Researcher: The target is an anti-sigma factor antagonist from Actinomycetes, with this sequence: MSQAQLSVSRHTTADGVHVVTLAGDIDHTTADILRQALTAPDGTAPHTVADFRDVTFMDSSGINILVAANNTACSRGGWLRLAHTPTPVLDLLHIVGLDTIIPLHPTLDDALTPQTTT

The starting binder is a nanobody, numbered sequentially along its chain: EVQLVESGGGLVQPGGSLTLSCAASGFAVSDYLMAWYRQAPGKKRELVAFILQSGFIHYMDSVKGRFTISRDNAKNSVYLQMNSLRAEDTAVYYCAALGPGPGELSWGQGTLVTVSS

Modeller: Everything said here about structures and binding outcomes is computed, not measured.

Researcher: What does F50L do in the binder's CDR2?

Modeller: It scores below the starting design, which remains the baseline. Phe50 rests against the target's Ile101, whereas the leucine mutant has no reliably predicted binding position. Leucine is also hydrophobic, so the ring's size or flat shape may be what matters.

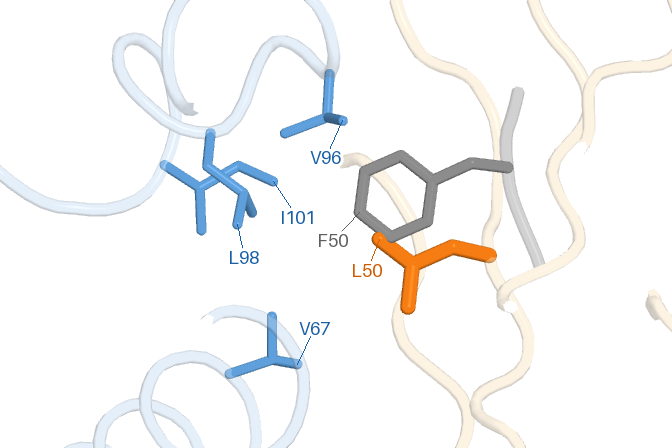
F50L is shown near target Val67, Val96 and Ile101, with the old side chain gray, the new one orange and target residues blue. These views use one predicted model apiece and draw its polar contacts as dashes; the text follows the consensus of the predictions, so the two can differ.

Researcher: And G103S, in CDR3?

Modeller: The predicted effect is positive. Glycine makes no lasting target contact, but Ser103 hydrogen-bonds to the backbone of target Met58 and lies against target Leu92. The binder's Pro102 loosens its contact with target Phe57, a cost apparently outweighed by anchoring a small polar side chain to the target's loop. G103S joins the baseline.

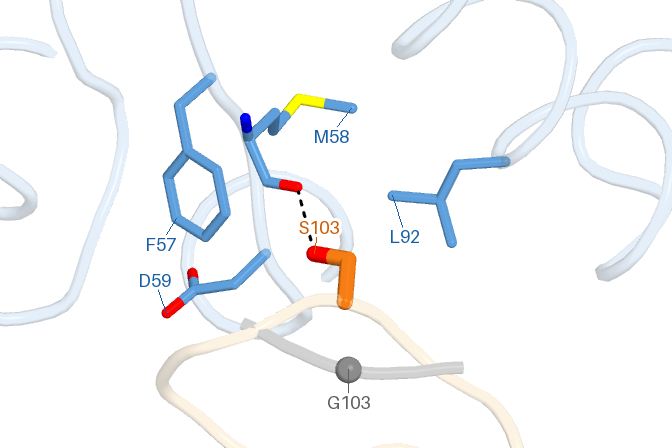
G103S is shown beside target Phe57, Met58, Asp59 and Leu92.

Researcher: What about Q53Y+S103T?

Modeller: That mutant scores far below the new baseline and is dropped. In CDR2, Gln53 hydrogen-bonds to the target's helical Ser60 and Asn64, and also leans on Asn64. Tyrosine cannot reproduce its amide, while threonine adds a methyl where Ser103 meets the target backbone. No dependable complex emerges, and either substitution could be responsible.

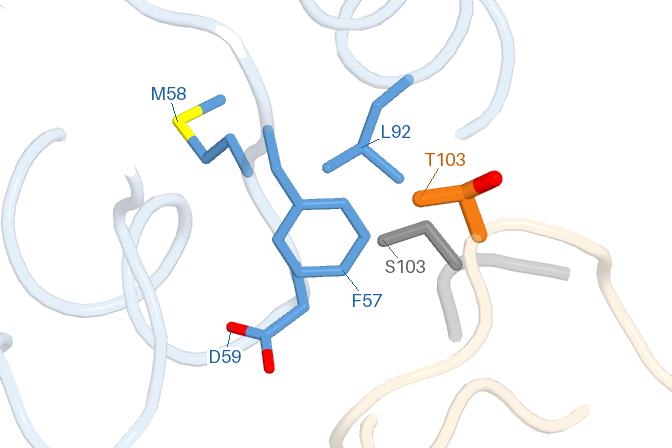
S103T is shown with target Phe57, Met58, Asp59 and Leu92.

Researcher: How does A28T+Q53M fare?

Modeller: It is strongly disfavored by the calculation, leaving the binder's placement uncertain. Ala28, in CDR1, has no stable target contact, so suspicion falls on position 53. Methionine has roughly glutamine's length but cannot replace its hydrogen bonds. The pair does not isolate that effect, however.

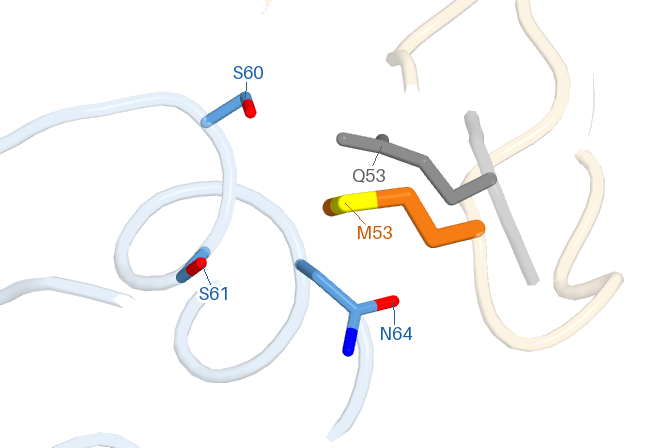
Q53M is shown near target Ser60, Ser61 and Asn64.

Researcher: What happens with neighboring substitutions, Q53L+S54H?

Modeller: The predicted effect is strongly negative. Leucine removes the amide that bonds to target Ser60 and Asn64, and histidine puts a ring where the binder's Ser54 only grazes Asn64. Lost bonds and crowding are both plausible, but there is no trustworthy structure to distinguish them.

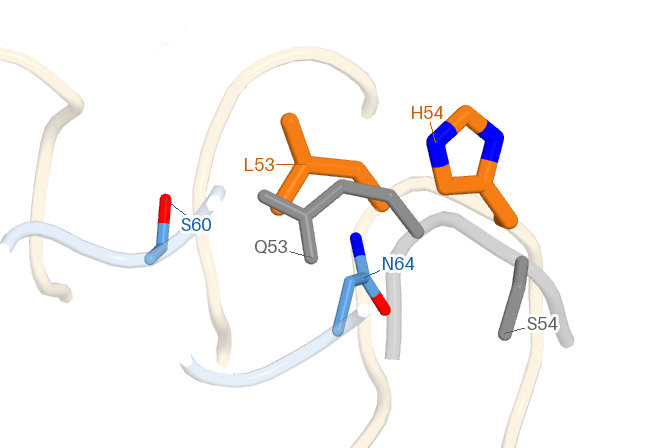
Q53L+S54H is shown with target Ser60 and Asn64.

Researcher: And L98V, in CDR3?

Modeller: It scores far below the baseline. The binder's Leu98 sits against target Ser60 and Leu92, and with valine the binding arrangement is unresolved. Valine is shorter and branches nearer the backbone, so it may fail to reach that surface.

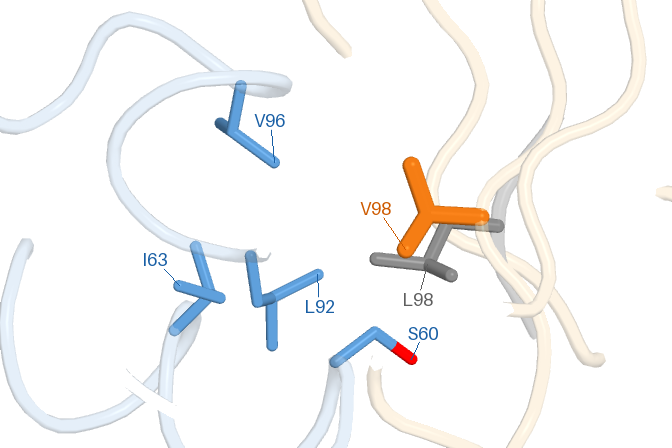
L98V is shown among target Ser60, Ile63, Leu92 and Val96.

Researcher: What does Q53M+F56Y give?

Modeller: It is computed to be highly unfavorable, with no convincing bound structure. Phe56, in CDR2, covers target Val67 and Asn71, and tyrosine retains its ring while adding a hydroxyl. Methionine again removes the hydrogen bonds of binder Gln53, which looks the likelier cause given the earlier mutants.

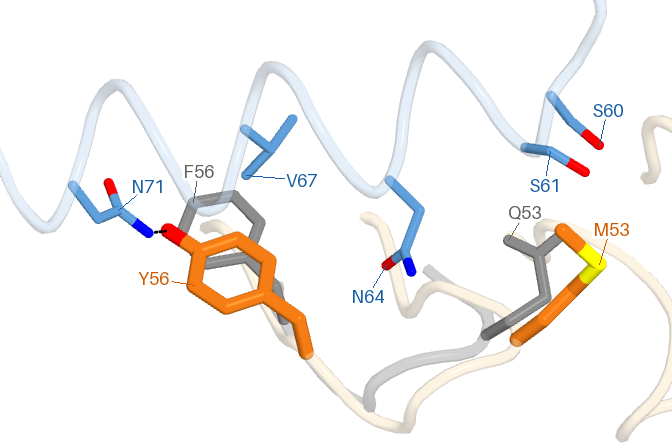
Q53M+F56Y is shown along target Ser60, Asn64, Val67 and Asn71.

Researcher: How about A28T+H58K?

Modeller: The calculation strongly disfavors it. His58, in CDR2, hydrogen-bonds to target Thr100 and rests on target Ile101, while the mutant cannot be placed with confidence. Flexible lysine may be a poor substitute for a compact polar ring, although a contribution from A28T cannot be excluded.

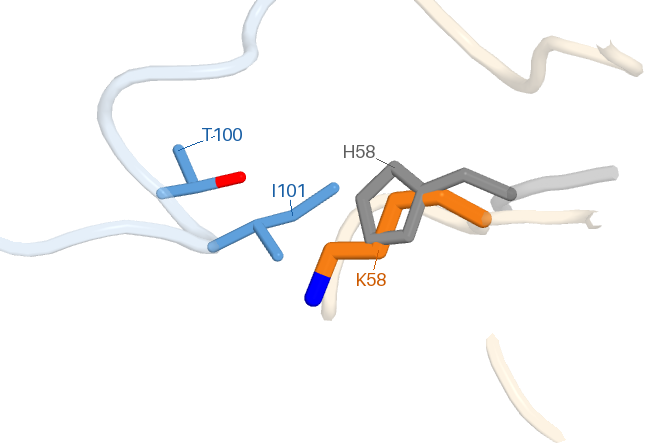
H58K is shown beside target Thr100 and Ile101.

Researcher: What is the effect of L52Y?

Modeller: It is predicted to be strongly negative. Leu52, in CDR2, fits against Asn64 and Val67 on a target helix. The tyrosine mutant yields no reliable complex, perhaps because its larger ring has too little room there.

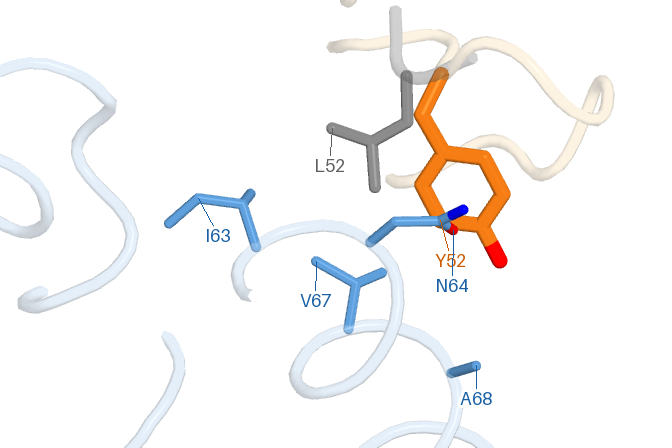
L52Y is shown near target Ile63, Asn64, Val67 and Ala68.

Researcher: And G99F?

Modeller: It scores far below the baseline, with no clear docking position. Gly99, in CDR3, hydrogen-bonds through its backbone to target Ser60. A bulky side chain could block that close approach or disturb a loop shape that glycine permits.

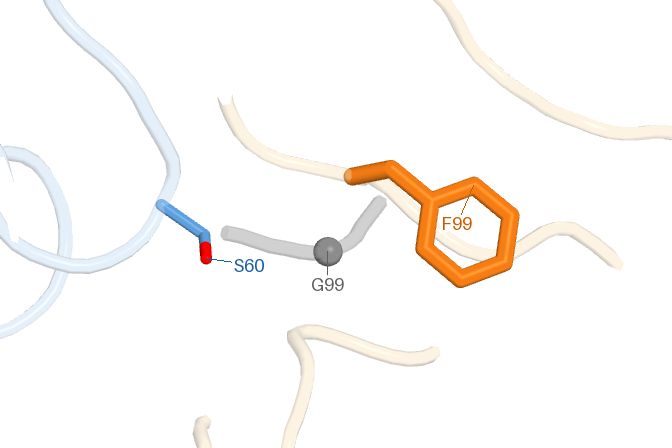
G99F is overlaid on the baseline pose beside target Ser60.

Researcher: What does Q53V do by itself?

Modeller: It is computed to be highly unfavorable. Valine has no side-chain group to bond with target Ser60 or Asn64, and the binding mode becomes uncertain. Here, replacing the binder's Gln53 alone is enough for a large predicted loss.

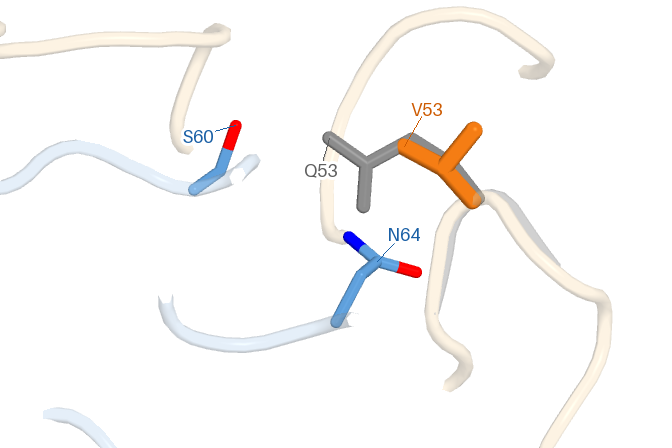
Q53V is overlaid on the baseline pose near target Ser60 and Asn64.

Researcher: And proline there, Q53P?

Modeller: That too is strongly disfavored by the calculation, and no credible complex results. Proline gives up the same two hydrogen bonds and may also distort CDR2 by restricting its backbone.

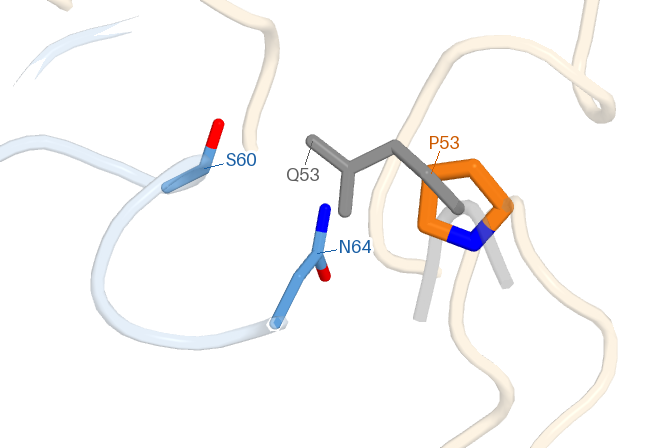
Q53P is shown with target Ser60 and Asn64.

Researcher: How does H58E compare with the baseline?

Modeller: It scores far below it. Glutamate replaces the ring that meets target Thr100 and Ile101 with a negatively charged chain, and the binder's position is left unresolved. Since the lysine-containing mutant also fares badly, losing histidine's shape and bonding seems a better explanation than the sign of the charge.

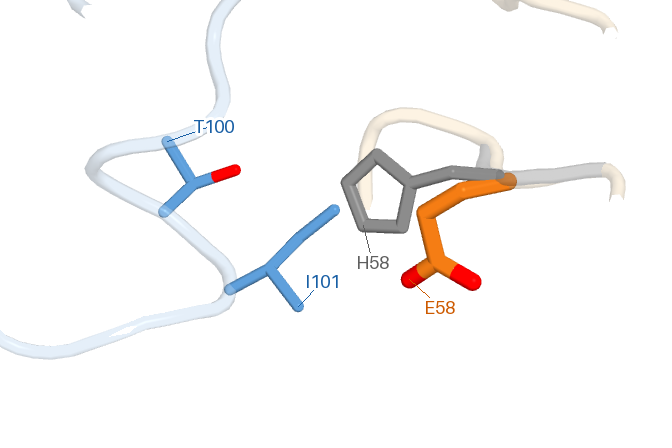
H58E is overlaid on the baseline pose beside target Thr100 and Ile101.

Researcher: What about Q53L+P100S?

Modeller: The predicted effect is strongly negative, with no dependable bound arrangement. Pro100, in CDR3, only brushes target Asp59 and Ser60, though it may stiffen its own loop in a way serine cannot. Losing the binder's Gln53 amide could suffice, but the two effects are not separated.

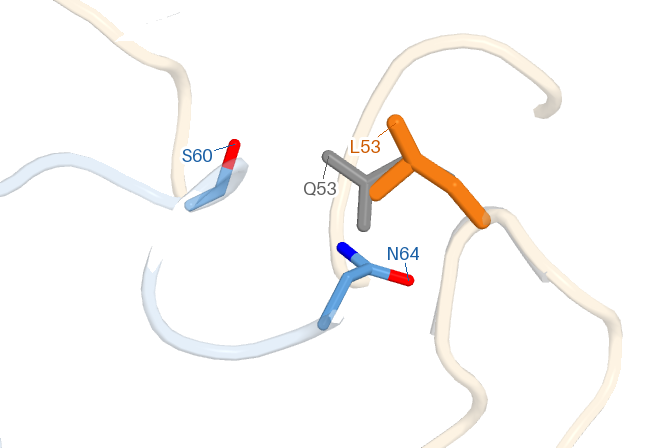
Q53L is overlaid on the baseline pose near target Ser60 and Asn64.

Researcher: And L98I?

Modeller: It is computed to be highly unfavorable. Isoleucine matches leucine's size, yet no reliable structure preserves the contacts with target Ser60 and Leu92. Like valine, it branches next to the backbone, which suggests that this position depends on shape as well as hydrophobicity.

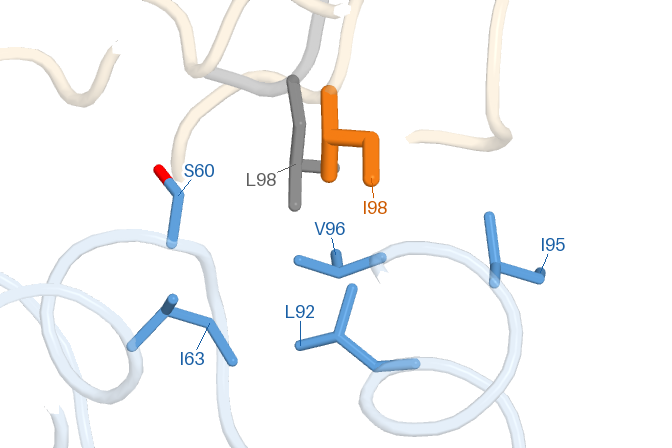
L98I is shown among target Ser60, Ile63, Leu92, Ile95 and Val96.

Researcher: What does G101Y do?

Modeller: It scores about level with the baseline. The backbone hydrogen bond from Gly101, in CDR3, to target Asp59 gives way to glancing contacts between tyrosine and target Phe57 and Asp59. The ring seems to be tolerated without adding a net benefit, so the baseline still carries only G103S.

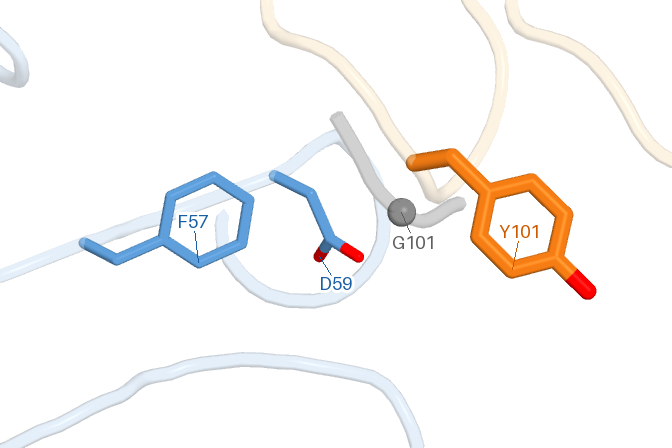
G101Y is shown beside target Phe57 and Asp59.

Researcher: How does F56Y+P102T fare?

Modeller: It scores far above the baseline, and both substitutions are carried forward. Tyr56 keeps phenylalanine's contacts with target Val67 and Asn71. In CDR3, Pro102 only skims target Phe57, while Thr102 lightly touches the whole target stretch from Phe57 to Ser60.

The tyrosine hydroxyl may suit the polar surroundings of Asn71, and threonine may let CDR3 settle differently. Still, these small contact changes do not explain so large a gain, and neither substitution can be credited alone. The result does support the suspicion that Q53M causes the loss in Q53M+F56Y.

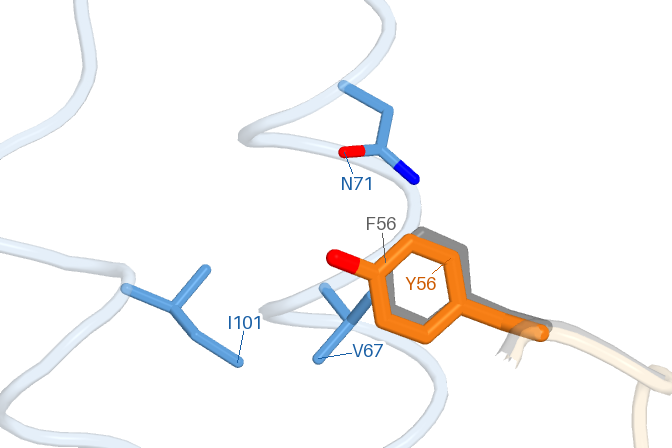
F56Y is shown with target Val67, Asn71 and Ile101.

Researcher: What happens with T102N?

Modeller: It is disfavored by the calculation, so Thr102 stays. Asparagine grazes the same four target residues, and the binder's Ser103 even gains a contact with target Phe57. The contacts do not account for the decline.

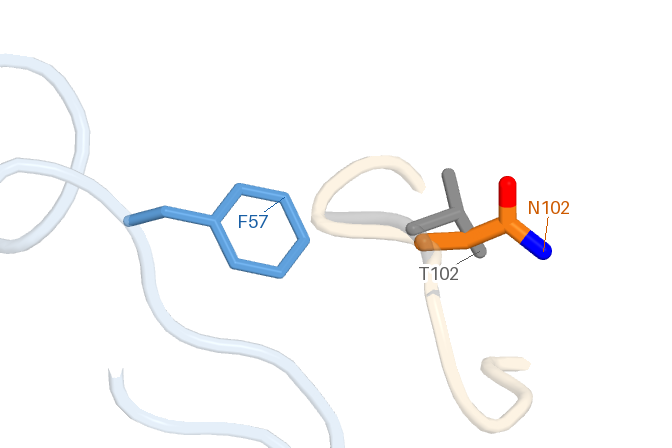
T102N is shown beside target Phe57.

Researcher: And L105F, in CDR3?

Modeller: The predicted effect is negative, and Leu105 is kept. Leucine rests on target Ile95, while phenylalanine reaches both Ile95 and Val96. The binder's Phe50 also gains contact with Val96, but its Leu98 loses contact with target Leu92. The larger ring may rearrange the hydrophobic patch at the expense of a more valuable fit.

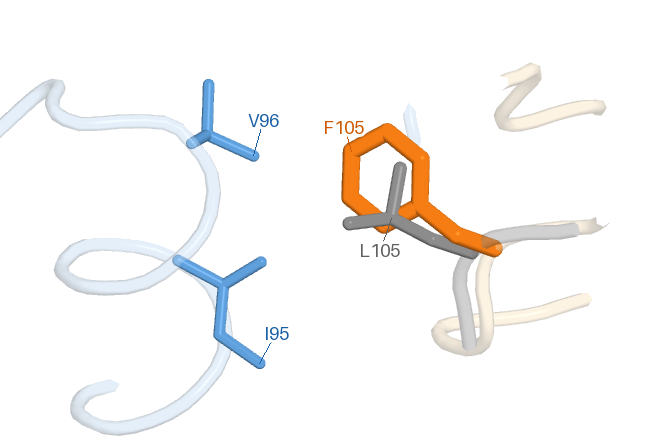
L105F is shown near target Ile95 and Val96.

Researcher: Which design is best overall?

Modeller: The one carrying F56Y+P102T+G103S, which scores far above the start and has a confidently predicted interface. Its sequence is: EVQLVESGGGLVQPGGSLTLSCAASGFAVSDYLMAWYRQAPGKKRELVAFILQSGYIHYMDSVKGRFTISRDNAKNSVYLQMNSLRAEDTAVYYCAALGPGTSELSWGQGTLVTVSS

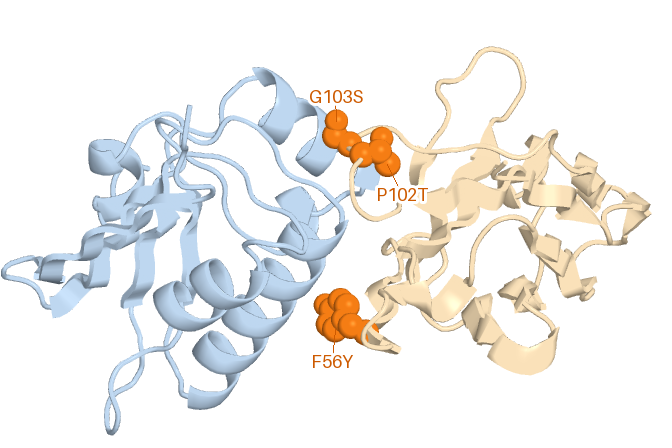
The final complex is shown with the target pale blue, the binder pale orange and the side chains from F56Y+P102T+G103S as orange spheres.

Researcher: What does this target want from a binder?

Modeller: The predictions favor specific hydrogen bonds alongside closely fitted hydrophobic side chains. In CDR2, that means the Gln53 amide for target Ser60 and Asn64, His58 for target Thr100, Phe50 on target Ile101, Leu52 against target Asn64 and Val67, and an aromatic ring at 56 over target Val67 and Asn71.

In CDR3, they favor leucines at 98 and 105 against target Leu92 and Ile95, glycine at 99, and serine at 103 to reach the backbone of target Met58. The binder's Tyr56 and Thr102 are favored as a pair. Its Leu33 and Tyr37 also meet target Ile63 and Ile95, respectively, though no mutant tests them.

The predictions argue against replacing the binder's Gln53, putting a charged chain at 58, shrinking Phe50, branching near the backbone at 98, or placing aromatic rings at 52, 99 or 105.